Student: The target is the LPS export ABC transporter periplasmic protein LptC, from Bacteroidota: MKKEKKVFVYFKKLKSIAAIFLATMLFACENDIQTIYSLSQIDSLPLELVNDLEVIYSDSGYIQAKLQSPIMKKYQQEDAYYEFPEGFKVIFYDSLQNVKSQITANYGINWEKEKKMEAKNNVIVFNKIKNEKLETEHLVWDQKKKEIFSDVFIKITKPDAVIYGDGLTSDQNFSHYIILNPTGEFKVETSDDQD

The starting nanobody, numbered sequentially along its chain, is: QVQLVESGGGLVQPGGSLRLSCAASGFTFTDYYMNWVRQPPGKGLEWVSAINGNDGSAYYADSVEGRFTIIRDNDKKMVYLQMTSLKTEDTAVYYCARVLAYDASTGEFLGDPEGQGTQVTVSS

Structure prediction before any mutation:
Amino acid sequence: MKKEKKVFVYFKKLKSIAAIFLATMLFACENDIQTIYSLSQIDSLPLELVNDLEVIYSDSGYIQAKLQSPIMKKYQQEDAYYEFPEGFKVIFYDSLQNVKSQITANYGINWEKEKKMEAKNNVIVFNKIKNEKLETEHLVWDQKKKEIFSDVFIKITKPDAVIYGDGLTSDQNFSHYIILNPTGEFKVETSDDQD
Amino acid sequence: QVQLVESGGGLVQPGGSLRLSCAASGFTFTDYYMNWVRQPPGKGLEWVSAINGNDGSAYYADSVEGRFTIIRDNDKKMVYLQMTSLKTEDTAVYYCARVLAYDASTGEFLGDPEGQGTQVTVSS
Repeated sequence: MKKEKKVFVYFKKLKSIAAIFLATMLFACENDIQTIYSLSQIDSLPLELVNDLEVIYSDSGYIQAKLQSPIMKKYQQEDAYYEFPEGFKVIFYDSLQNVKSQITANYGINWEKEKKMEAKNNVIVFNKIKNEKLETEHLVWDQKKKEIFSDVFIKITKPDAVIYGDGLTSDQNFSHYIILNPTGEFKVETSDDQD
Repeated sequence: QVQLVESGGGLVQPGGSLRLSCAASGFTFTDYYMNWVRQPPGKGLEWVSAINGNDGSAYYADSVEGRFTIIRDNDKKMVYLQMTSLKTEDTAVYYCARVLAYDASTGEFLGDPEGQGTQVTVSS
């Protein structure tokens, strides 16, 4: 009953955000993908494997994001998906080509058709502009909507606070976010003479 | 079962003071930030104030900051709202609520009323 009430409140908020989500992919221009391949070894048939992956997502000549990973494995089922068994890093850039934020994790799966990436194990999202950090064990990046969410325990470290929650929804840059069931301790300002 | 029972409302003149109380039971009180929200006549819910369960850090909507003080007593499982310098626009039904979400874009703490609320009427 209480969880349904909480879902209803967040569902109302999410429905408002979801109305914005009905926008189709805004990239009308060709996305340039530049892949640097270094194949180390293939032990058996037939996984596609890329070492030291770097993928650059650009729009009209401007870099929007960069994905880096030590190893990517491609699986060809009905739909393609990519596994990052040794982790990955995604860097997001602002319109001036400065780093705005980044996502790192020790494990990832990219569902290409759905344009969603799951990040698992020591997931860190850092907003460089606000100097705010999100830590969690599971995160979904919705590339179409340019949003991230987590349905598990999260920790947010701000310059003046540490906040915890049982989930989060946010834009992909971690600049505007909603924390589910927030708890936590704000850092008590110390009045050291060296402030 | 969660219960939140609000009290302490009443009729006051502009510039007056009131102290609202909220008695909580049926949940681990210190696990939650606690909220005051209000519903003015003919309007939706407005966030008023929130308070942390551990260190007692308090947060206020711009419209009440400096006039209202939120207080919690973890031993008695009570939340209070000390209101001073009351204005006619403070007229509303006041609810306490457990905080269920935090919207970092607005700085507001979100939660649904679970009790009957207490009426505050500020009338000249």

Tutor: All structures and outcomes here are computed predictions, not laboratory measurements.

Student: How would you characterise the impact of the binder change Y102D on the bound state?

Tutor: It is predicted to be greatly destabilised. Binder Tyr102 forms a backbone hydrogen bond with target Ile179 and rests against Ile179 and Pro182. With aspartate, the binder cannot be placed reliably, perhaps because a small, charged group suits this nonpolar patch poorly.

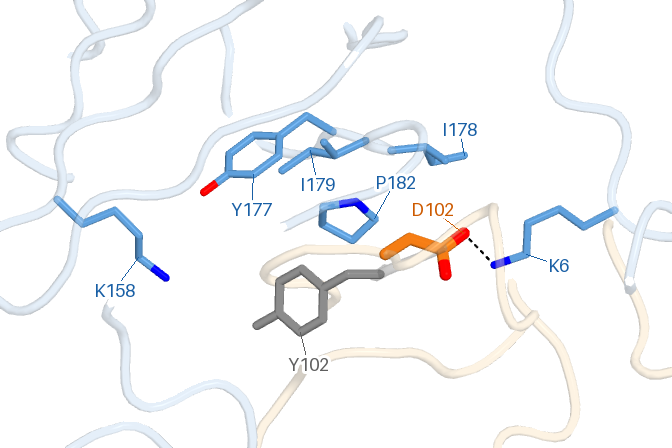
Y102D, with the old side chain gray, the new one orange, and target residues including Ile179 and Pro182 blue. Dashes in these pictures mark polar contacts in a single prediction; a bond that most other predictions lack is treated as absent in the text.

Student: If the binder carried Y33N/L110Y, would binding get stronger?

Tutor: No, it is predicted to weaken sharply. Binder Tyr33 lies against target Pro182, Thr183 and Phe186, while binder Leu110 has no consistent partner. The variant has no dependable pose. Losing the Tyr33 ring seems the likelier cause, though neither change is isolated.

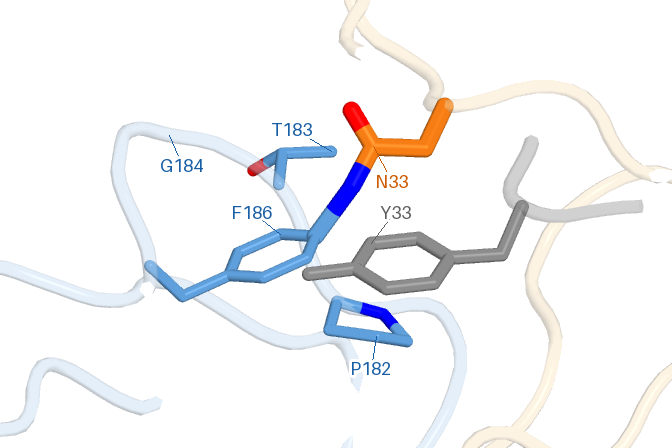
Y33N beside target Pro182, Thr183 and Phe186.

Student: Suppose someone swapped in Y33E/D55G. Would that be an upgrade?

Tutor: No, a large predicted downgrade, again with uncertain placement. Binder Asp55 only grazes target Phe186, so suspicion falls on replacing the broad Tyr33 ring with a flexible acid, although the glycine could also matter.

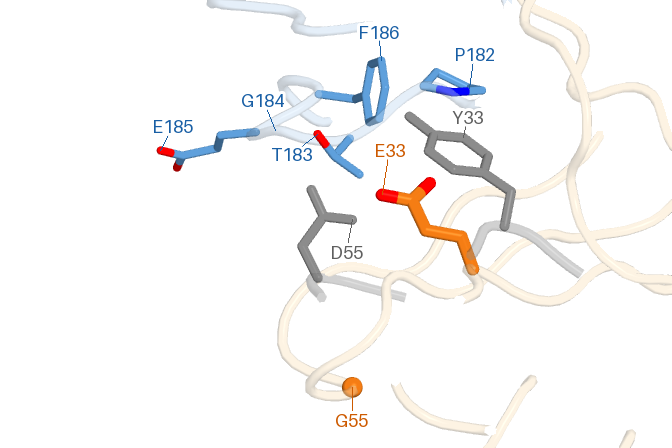
Y33E/D55G near target Pro182 through Phe186.

Student: What does G53R/S105D do to binding?

Tutor: It strengthens predicted binding, and this variant becomes the template. Binder Gly53 has no lasting contact, whereas arginine reaches target Thr183 and hydrogen-bonds to its backbone. Binder Asp105 keeps serine's contact with target His176 and adds a hydrogen bond. As the pose shifts, binder Tyr33 leaves target Pro182 and bonds to the backbone of Gly184 and Glu185. Either change, or both, could supply the gain.

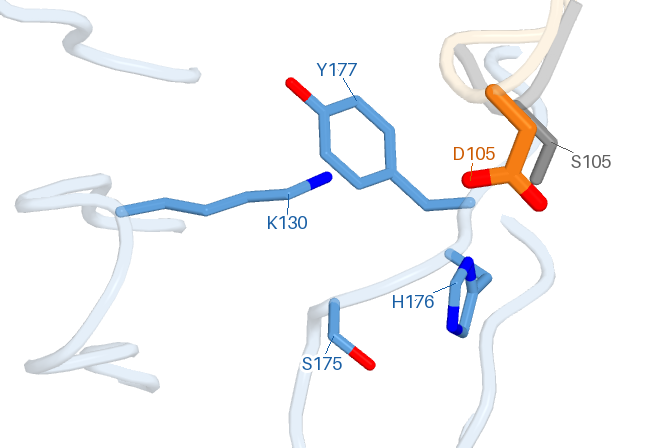
S105D beside target His176 and Tyr177.

Student: How does A101V/Y102V affect the bound state?

Tutor: The modelled complex is strongly destabilised. In the template, Ala101 skims target Ile178 through Pro182, and binder Tyr102 sits against target Ile179. The valines add bulk at the first position and remove a ring at the second, but no trustworthy pose emerges to show which matters more.

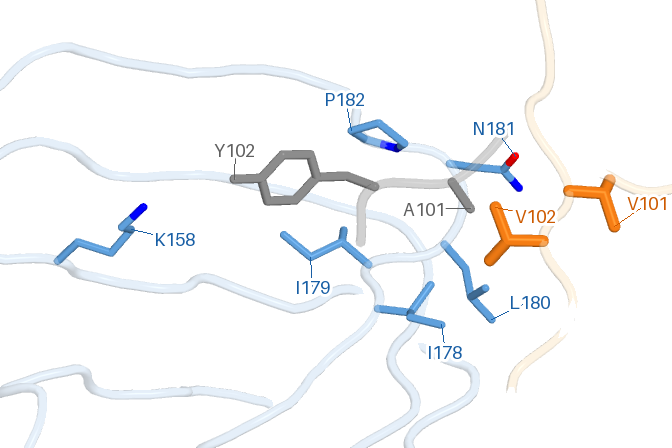
A101V/Y102V laid onto the template's pose, along target Ile178 through Pro182.

Student: Would binding get stronger with R53N/Y59N?

Tutor: No, it is expected to weaken. Binder Arg53 and Tyr59 hydrogen-bond to target Thr183 and Glu185, respectively. The shorter asparagines make only glancing contacts, and binder Tyr33 loses its bond to the target's Glu185 backbone. Insufficient reach is a plausible explanation.

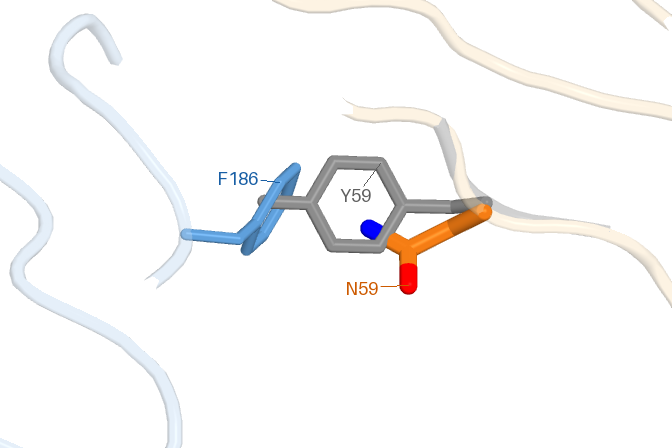
Y59N near target Phe186, with the old binder laid onto the new pose.

Student: Would swapping in L100F/D103F be an upgrade?

Tutor: No, a steep downgrade in the prediction. Binder Leu100 pairs its backbone with target Asn181, and binder Asp103 leans on target Ile178. Two phenylalanines may crowd this closely fitted loop, but the variant's position is too uncertain to tell.

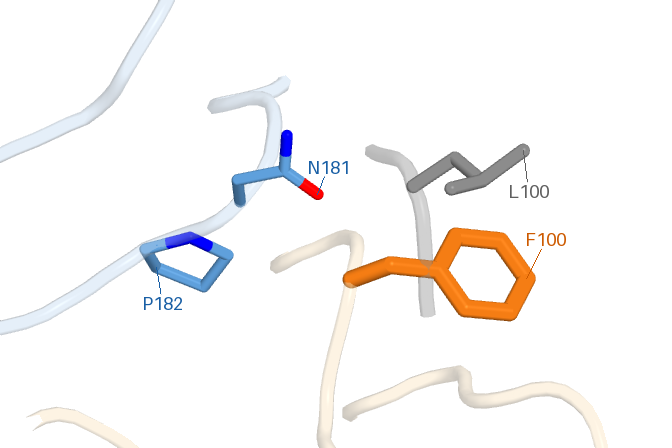
L100F beside target Asn181 and Pro182.

Student: What does V99F do?

Tutor: It greatly weakens predicted binding. Binder Val99 nestles against target Pro182, and with phenylalanine no convincing arrangement appears. The space beside the proline probably fits a compact side chain better than a ring.

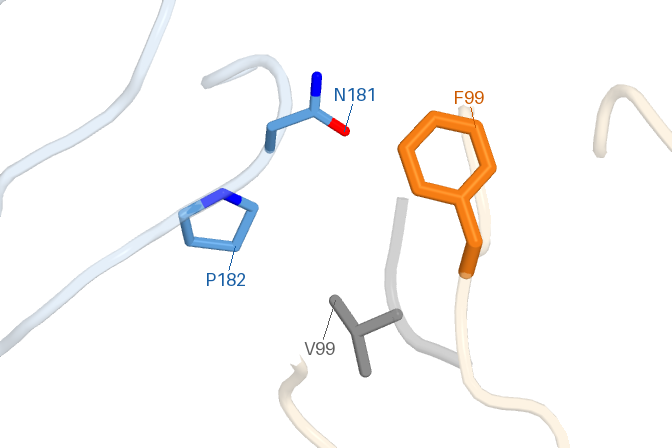
V99F laid onto the template's pose, near target Asn181 and Pro182.

Student: What is the impact of R53E/Y102V on the bound state?

Tutor: It is heavily destabilised in the model. Binder Glu53 still touches target Thr183 but lacks arginine's hydrogen-bond donors. Binder Val102 keeps the backbone bond to target Ile179, yet its packing moves from Ile179 to Pro182. Binder Tyr33 also loses contacts. Backbone pairing alone seems insufficient, though the blame cannot be divided.

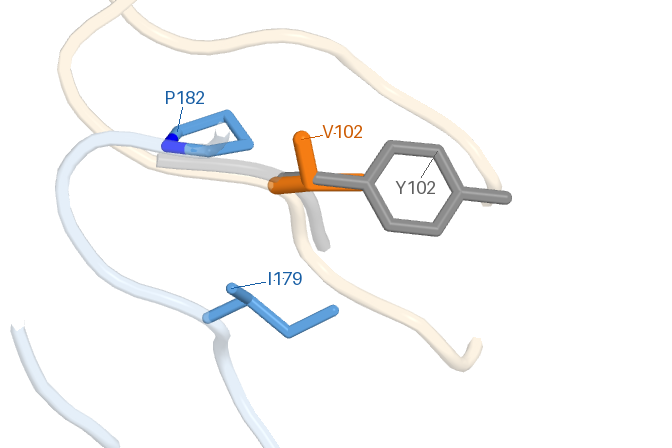
Y102V near target Ile179 and Pro182, with the old binder laid onto the new pose.

Student: If the binder carried F109Y, would it bind more strongly?

Tutor: Yes, predicted binding gets stronger, and the change joins the template. Binder Phe109 has no regular contact, while tyrosine meets target Pro182 and hydrogen-bonds to Glu185. Binder Tyr33 also settles against target Pro182 and Thr183. The added hydroxyl may favour this adjusted pose by giving the ring a polar partner.

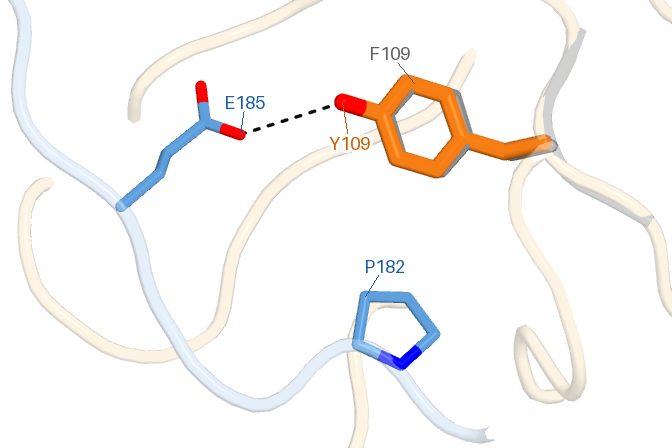
F109Y near target Pro182 and Glu185, with the old binder laid onto the new pose.

Student: Suppose D55N/A101Y went in. Is that an upgrade?

Tutor: No, a major computed downgrade. Binder residue 55 loses its faint contact with target Glu185. Binder Tyr101 presses against target Ile178 and Leu180, where alanine only brushes the strand, and the pose moves. The ring may push the loop out of a better fit despite adding contact.

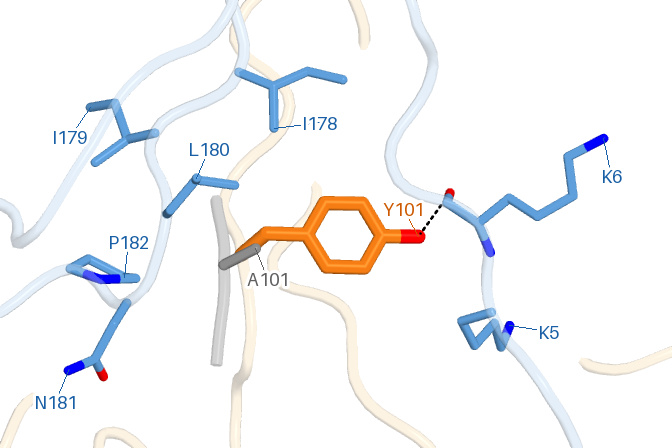
A101Y among target residues including Ile178 and Leu180.

Student: What does L100T/D105S do to binding?

Tutor: Nothing notable; predicted binding holds steady, and the template stays. Binder Thr100 preserves the backbone bond to target Asn181, which needs no leucine side chain. Binder Ser105 loses the hydrogen bond to target His176, suggesting that bond matters little here, unless the threonine compensates.

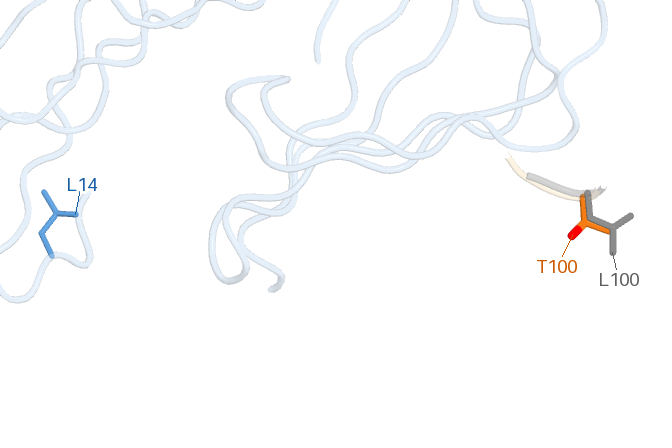
L100T with target Leu14.

Student: How would you characterise the bound state with D55G/A104D?

Tutor: It is predicted to be stabilised, and both changes enter the template. Binder Asp104 keeps alanine's backbone bond and packing with target Tyr177, adds another hydrogen bond to it, and forms salt bridges with target Lys130 and Lys158. These plausibly outweigh the like charge of nearby target Glu132 and the loss of binder Arg53's bond to target Thr183. Binder Gly55 has no persistent contact, but this trial cannot exclude a contribution from it.

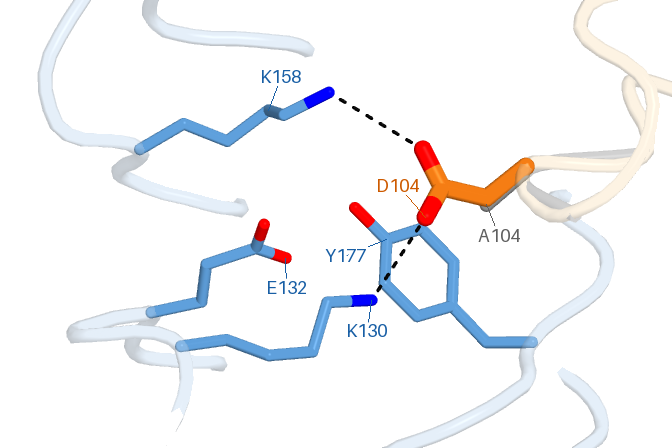
A104D among target Lys130, Glu132, Lys158 and Tyr177.

Student: Would V99L make binding stronger?

Tutor: No, it is expected to weaken severely. Valine's fit against target Pro182 gives way to an unresolved pose. Leucine is also nonpolar and only one carbon larger, so, as with phenylalanine, size or shape looks decisive.

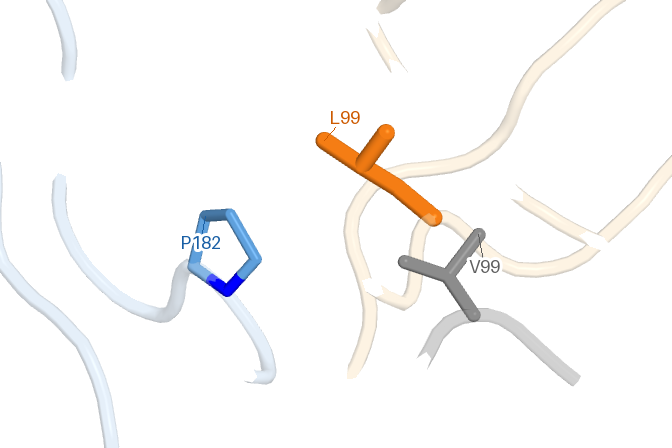
V99L beside target Pro182.

Student: Would Y109L be an upgrade?

Tutor: No, a large predicted downgrade. Binder Tyr109 rests on target Pro182, whereas leucine meets target Phe186 in a shifted pose. Binder Tyr33 also leaves Pro182, and binder Tyr59 loses its bond to target Glu185. The tyrosine may help hold its neighbours in position.

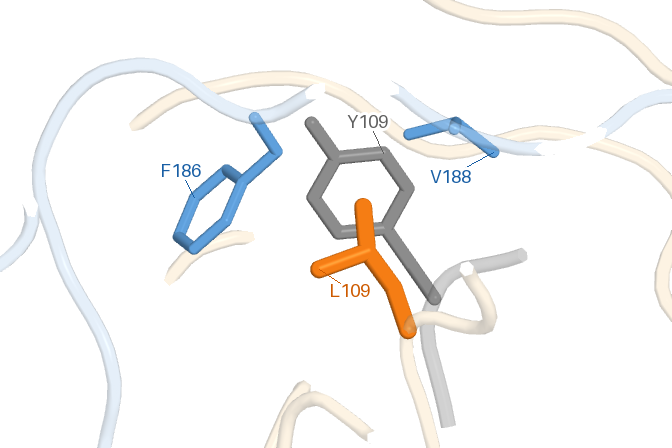
Y109L near target Phe186 and Val188, with the old binder laid onto the new pose.

Student: What does A101V do by itself?

Tutor: It weakens predicted binding. Valine bears on target Ile178, where alanine touches only lightly. Together with the paired trials that enlarge this position, that suggests there is little room to spare.

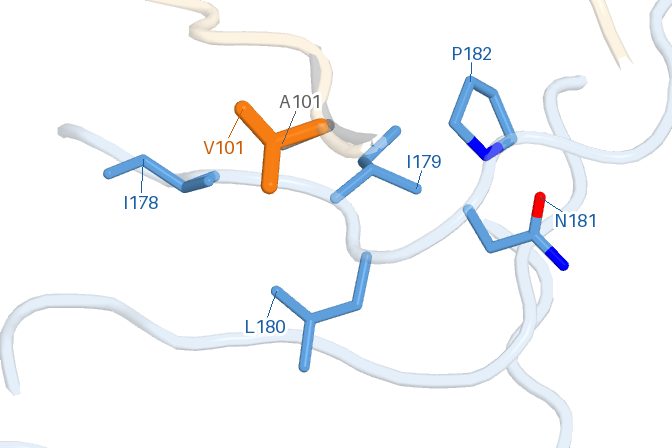
A101V along target Ile178 through Pro182.

Student: Which design comes out best overall?

Tutor: The one carrying G53R/D55G/A104D/S105D/F109Y. It ranks far above the start, and its predicted interface is moderately confident. Its sequence is: QVQLVESGGGLVQPGGSLRLSCAASGFTFTDYYMNWVRQPPGKGLEWVSAINRNGGSAYYADSVEGRFTIIRDNDKKMVYLQMTSLKTEDTAVYYCARVLAYDDDTGEYLGDPEGQGTQVTVSS

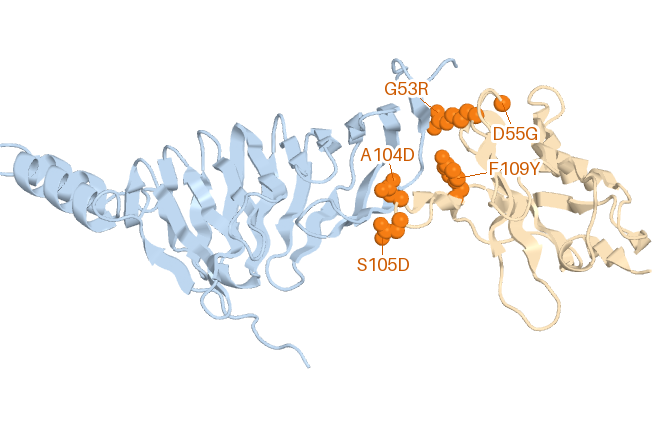
The whole final complex, with the target pale blue, the binder pale orange, and side chains that differ from the start as orange spheres.

Student: So what does this target want from a binder?

Tutor: The predictions favour a loop that pairs its backbone with the target: binder residues 100, 102 and 104 with target Asn181, Ile179 and Tyr177. Along that loop, they favour compact valine at 99, small alanine at 101, tyrosine at 102, and probably an acid at 104 facing target Lys130 and Lys158. Binder positions 100 and 105 appear more forgiving.

Around target Pro182 through Glu185, they favour binder tyrosines at 33, 109 and probably 59, offering rings and hydroxyls, with a long arginine at 53 reaching target Thr183. Several of these preferences rest on paired changes. The things to avoid are enlarging binder residues 99 or 101 and trading the interface tyrosines for smaller side chains, even when the replacement makes a new contact.